The target is a BMC domain-containing protein from Eubacteriales.

Target sequence: MGKIGNAIGVLEISYYSNTVVVVDRALKAADVDIVSFHKKLGGKLCHAVLAGGTSAVEAAIEAAVQAAETVGSDAIKVAAVINAPHPEIMKLLNMIE

Starting binder sequence: MKKVDFTEEENQFLALAGLVGLLLGPKLLEKRFPGFSEAEAEANFKAAAKGELVVDPKQYMAMFRSLIKKSDSESFRATLRKLLSKVKKAAQ

All structures and outcomes here are computed predictions, and none has been tested at the bench.

## Variant 1

Problem: How does the starting binder, the first incumbent, respond to V20P?

Solution: V20P ranks far worse. Val20, in the binder's first helix, rests against target Leu92 and Leu93, whereas the variant cannot be placed reliably. Proline lacks a backbone NH and probably distorts the helix.

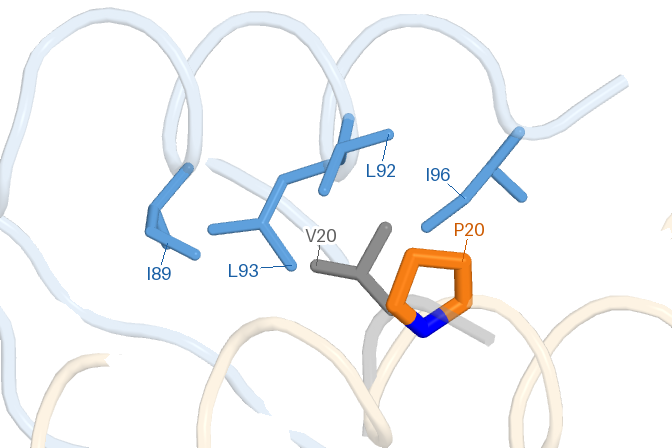
V20P is shown near target Ile89, Leu92, Leu93 and Ile96, with the old side chain gray, the new orange and target residues blue. These views use one predicted model apiece and draw its polar contacts as dashes; the text goes by what most predictions agree on, which may be fewer bonds.

## Variant 2

Problem: What happens with L16V/L23K/E42I/K46M, spanning helices 1 and 3?

Solution: The combination ranks far worse and has no dependable docking. In the incumbent, Leu16 contacts target Ile8 and Ile89, Leu23 meets target His38 and Ile96, and Lys46 forms a salt bridge with target Glu12. Disturbing these may outweigh removing binder Glu42's charge near that glutamate, but no mutation is isolated.

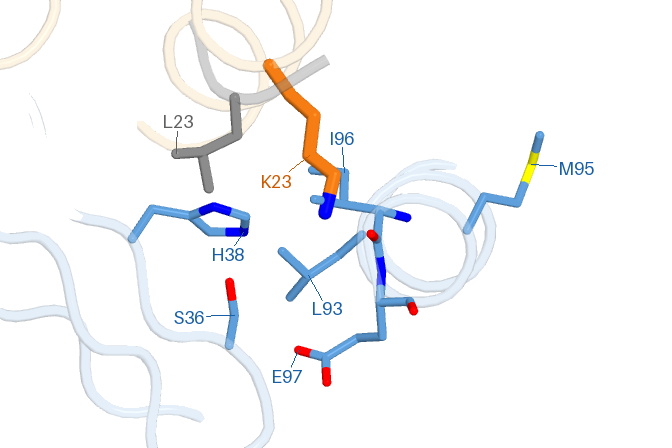
L23K appears in an overlay near target His38, Leu93 and Ile96.

## Variant 3

Problem: How does L23S fare alone?

Solution: It ranks worse, and its position on the target becomes uncertain. Small, polar serine is probably a poor substitute for leucine's nonpolar bulk against target His38 and Ile96.

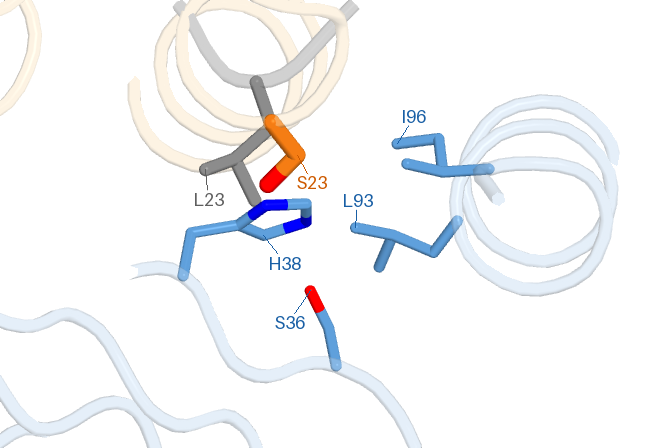
L23S is drawn with target Ser36, His38, Leu93 and Ile96.

## Variant 4

Problem: Where does L19G/E42N/F45W/T79Y rank?

Solution: Far worse than the incumbent, with no convincing complex. Binder Leu19 normally covers target Val10 and His47, while binder Phe45 lies against target Val10, Glu12 and Val78. Glycine removes one side chain and tryptophan enlarges the other, plausibly spoiling the fit to these strands, though all four mutations could contribute.

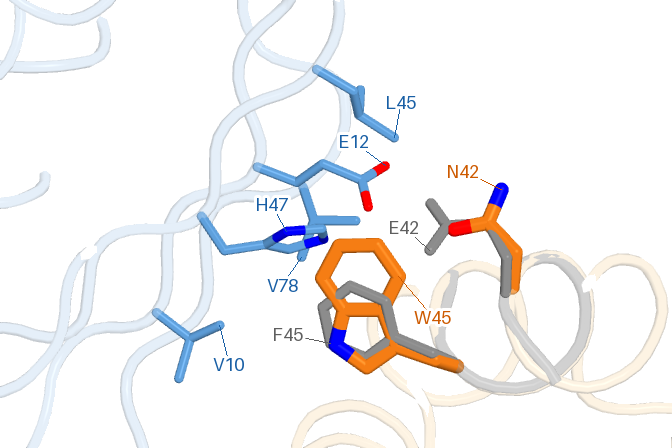
F45W and E42N appear in an overlay near target Val10, Glu12, Leu45 and Val78.

## Variant 5

Problem: What does L24Y do in helix 1?

Solution: The ranking stays about the same, so Leu24 is kept. Tyrosine preserves the contact with target Ile96 and adds a hydrogen bond to the backbone of target Leu92, which brings no evident advantage.

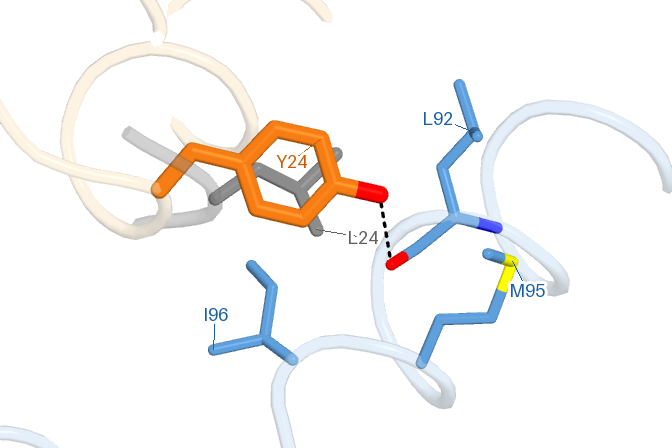
L24Y sits beside target Leu92, Met95 and Ile96.

## Variant 6

Problem: How does R32Y, in helix 2, compare with the incumbent?

Solution: R32Y ranks far better and becomes the incumbent. Arg32 has no persistent target contact, but tyrosine lies against target Leu92 and Met95. Its ring likely extends the hydrophobic interface along the target's helix.

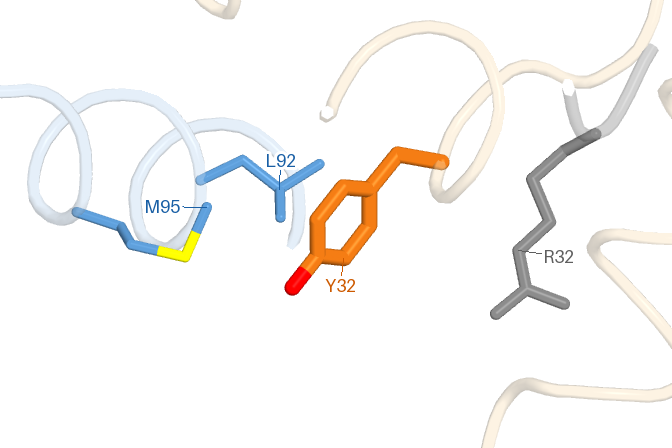
R32Y appears in an overlay with target Leu92 and Met95.

## Variant 7

Problem: With Tyr32 in place, what follows from F13L/L16W/L24F/F45N?

Solution: This set ranks far worse, and no reliable binding arrangement emerges. It removes the Phe13 ring from target His86 and Ile89 and the Phe45 ring from the target's strands. Tryptophan may also crowd Leu16's site among target Ile8, Ile82 and Ile89. The individual effects cannot be separated.

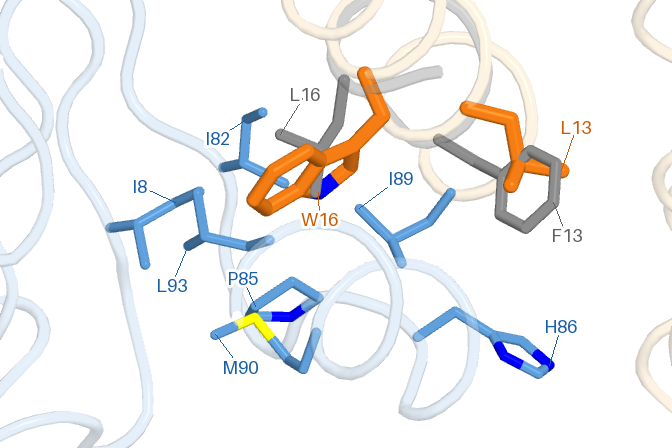
L16W and F13L are shown near target Ile8, Ile82, His86 and Ile89.

## Variant 8

Problem: What is the effect of L16A/A17L/L22M/E42D?

Solution: The variant ranks far worse. Ala16 no longer reaches target Ile8, Leu17 presses on target Ile89, and Met22 keeps a backbone hydrogen bond to target Lys40 but loses the packing there. Asp42 still puts negative charge near target Glu12. Binder Gln12 and Phe13 lose contacts while Leu19 gains some, suggesting that the mutations together shift helix 1.

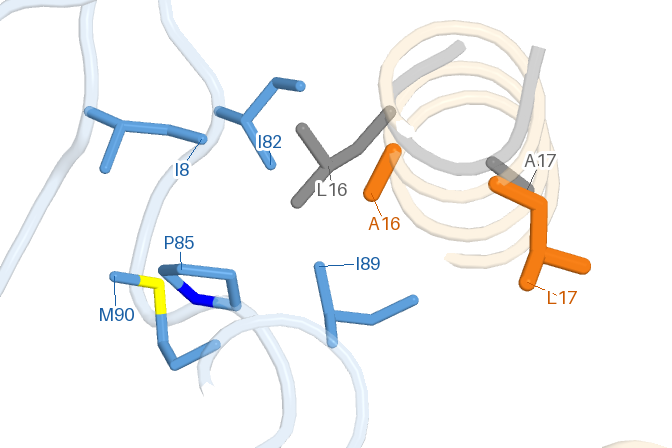
L16A and A17L are drawn near target Ile8, Ile82 and Ile89.

## Variant 9

Problem: How does Q12E, an amide-to-acid swap in helix 1, rank?

Solution: It ranks far worse, leaving the docking unresolved. Binder Gln12 touches target Ile82 and hydrogen-bonds to the target backbone at Val81 and Asn83. Glutamate is similarly shaped but charged and unable to donate hydrogen bonds, which may matter in this incumbent.

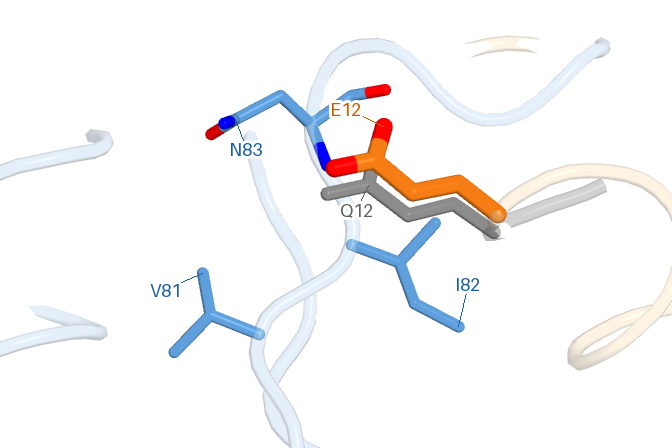
Q12E is shown beside target Val81, Ile82 and Asn83.

## Variant 10

Problem: What about the shorter acid, Q12D?

Solution: Q12D also ranks far worse. Aspartate stays against target Ile82, but both hydrogen bonds to the target backbone disappear, as does binder Leu16's contact with Ile82. This incumbent seems to depend on that attachment to the strand.

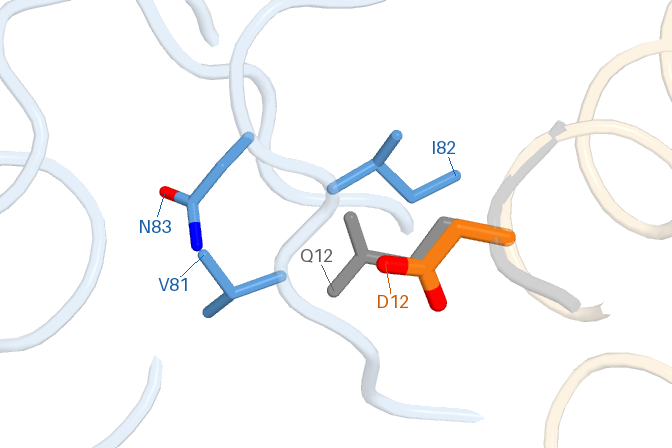
Q12D is drawn with target Val81, Ile82 and Asn83.

## Variant 11

Problem: What comes of reversing a charge in helix 3 with E42R?

Solution: The result ranks far better, and E42R is carried forward. Glu42 sits close to the like-charged target Glu12, whereas arginine forms a salt bridge with it and leans on target Leu45. Trading repulsion for attraction probably helps, even though binder Lys46 gives up its own bridge. Binder Phe33 also gains contact with target Leu92.

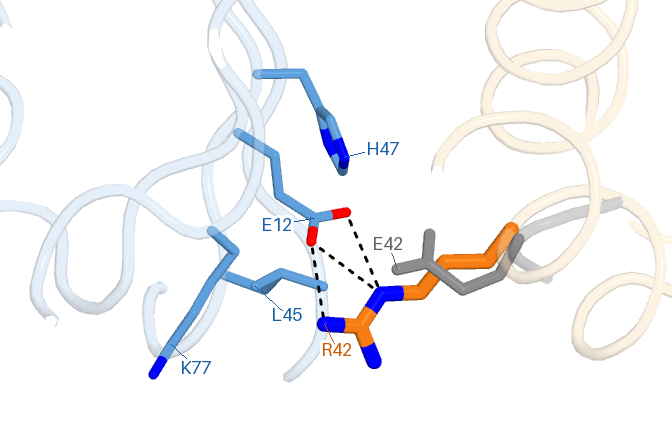
E42R appears among target Glu12, Leu45, His47 and Lys77.

## Variant 12

Problem: How does the R32Y/E42R incumbent respond to A17L alone?

Solution: With A17L it ranks far worse. Alanine only grazes target Ile89 and leucine makes fuller contact, but binder Tyr32 and Phe33 both lose target Leu92, and binder Leu22 stops packing against target Lys40. The added bulk may wedge these surfaces apart.

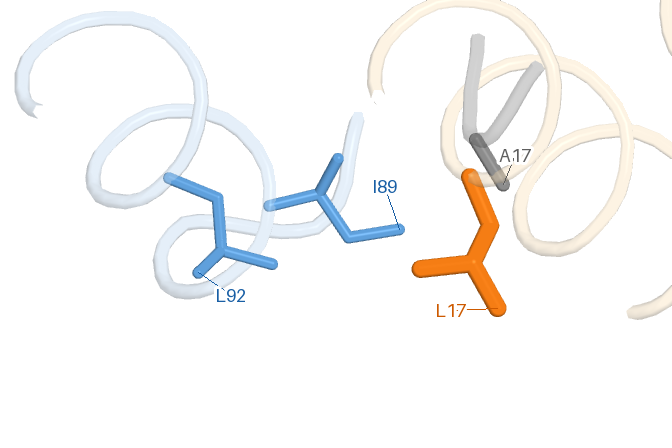
A17L is shown with target Ile89 and Leu92.

## Variant 13

Problem: Where does Q12D rank with Arg42 present?

Solution: It comes out roughly level with the incumbent and is not adopted. Aspartate again loses both hydrogen bonds while touching target Ile82, but this time binder Leu16 keeps its contacts. Arg42 may steady the interface enough to make those bonds dispensable: a mutation's cost depends on its background.

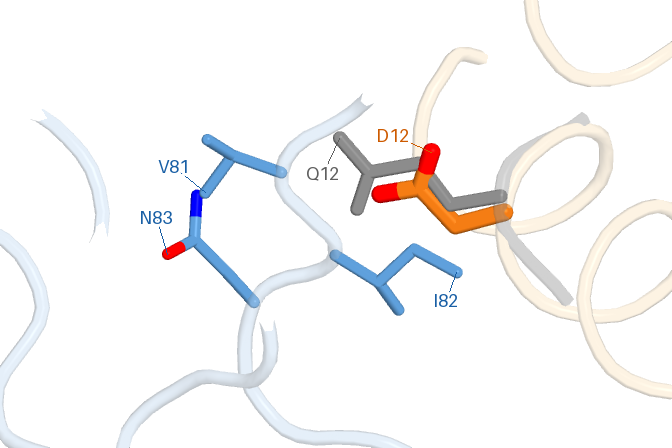
Q12D lies alongside target Val81, Ile82 and Asn83.

## Variant 14

Problem: What does K46R do in helix 3?

Solution: The rank is essentially unchanged, and Lys46 stays. Arginine retains contact with target Val78, reaches target Lys77 and bridges to target Glu12. Since binder Arg42 already pairs with that glutamate, a second partner may add little.

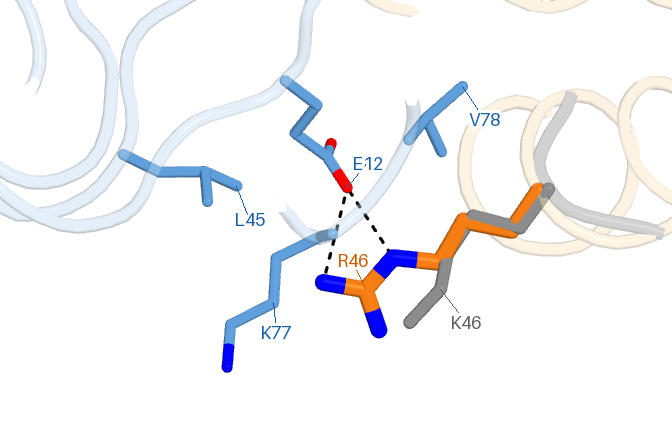
K46R is drawn with target Glu12, Leu45, Lys77 and Val78.

## Variant 15

Problem: How does F76M, in helix 5, fare?

Solution: It ranks far worse and cannot be docked with confidence. Phe76 nestles against target His86, Glu88 and Ile89, and its backbone hydrogen-bonds to that histidine. Flexible methionine presumably cannot replace the broad, rigid ring.

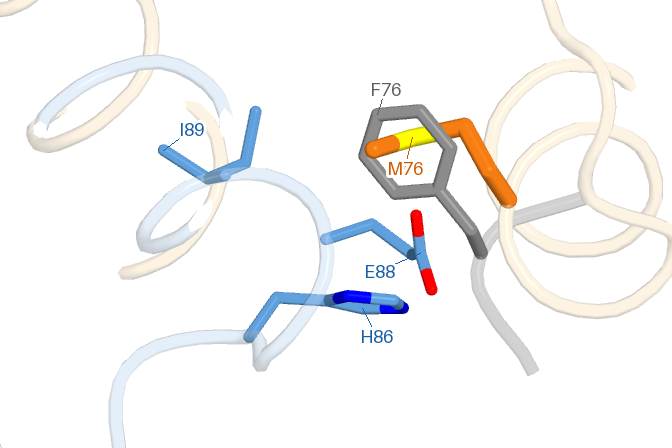
F76M appears beside target His86, Glu88 and Ile89.

## Variant 16

Problem: What happens when E8K/Q12D/L22S/K46R are combined?

Solution: Together they rank better, and all four enter the incumbent. Lys8 brushes target Val81, where Glu8 has no lasting contact, and Arg46 takes over from Arg42 in bridging to target Glu12. Asp12 loses glutamine's hydrogen bonds, while Ser22 only skims target Lys40, losing leucine's packing and backbone hydrogen bond. These contacts do not explain the gain, and no single mutation can be credited.

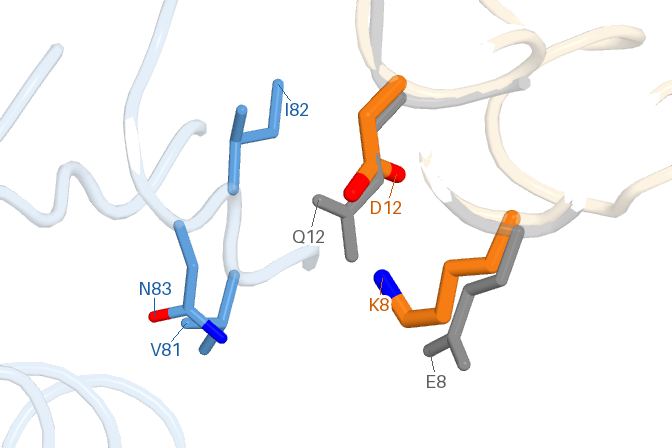
Q12D and E8K are shown near target Val81, Ile82 and Asn83.

## Variant 17

Problem: How does this incumbent respond to F13I in helix 1?

Solution: F13I ranks worse. Phenylalanine covers target His86 and Ile89, while isoleucine scarcely reaches the latter. Binder Ser75 and Phe76 also lose their hydrogen bonds to target His86, suggesting that the ring helps position that histidine.

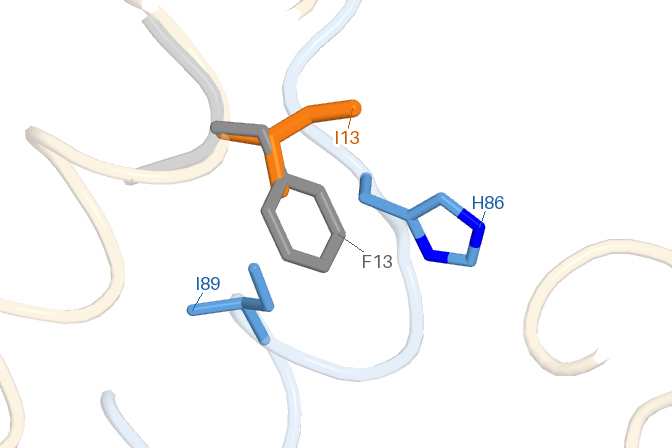
F13I is drawn with target His86 and Ile89.

## What the target wants

The best design carries E8K/Q12D/L22S/R32Y/E42R/K46R. It ranks far better than the start, and its interface is predicted with confidence.

Final binder sequence: MKKVDFTKEENDFLALAGLVGSLLGPKLLEKYFPGFSEAEARANFRAAAKGELVVDPKQYMAMFRSLIKKSDSESFRATLRKLLSKVKKAAQ

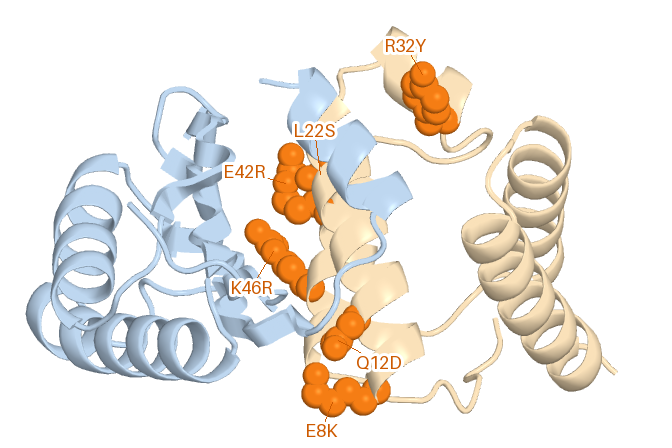
The whole final complex shows the target in pale blue and the binder in pale orange, with side chains that differ from the start as orange spheres.

The predictions favor a hydrophobic face on binder helix 1, made of Phe13, Leu16, Leu19, Val20, Leu23 and Leu24, covering the target's strands and its helical stretch from Ile89 to Ile96. They also favor aromatic rings: binder Phe13 and Phe76 around target His86, and binder Tyr32 against target Leu92 and Met95. Binder Phe45 covers target Val10 and Val78, though it is never changed alone.

Near target Glu12, positive charge is preferred, with arginine at binder position 42 or 46 supplying the modelled salt bridge. Binder Glu38 likewise pairs with target Lys40.

In the binder, the predictions disfavor an acid at 42, proline at 20, leucine's bulk at 17, serine at 23, and loss of the rings at 13 or 76. An acid at binder position 12 is tolerated only in the variants that already carry Arg42.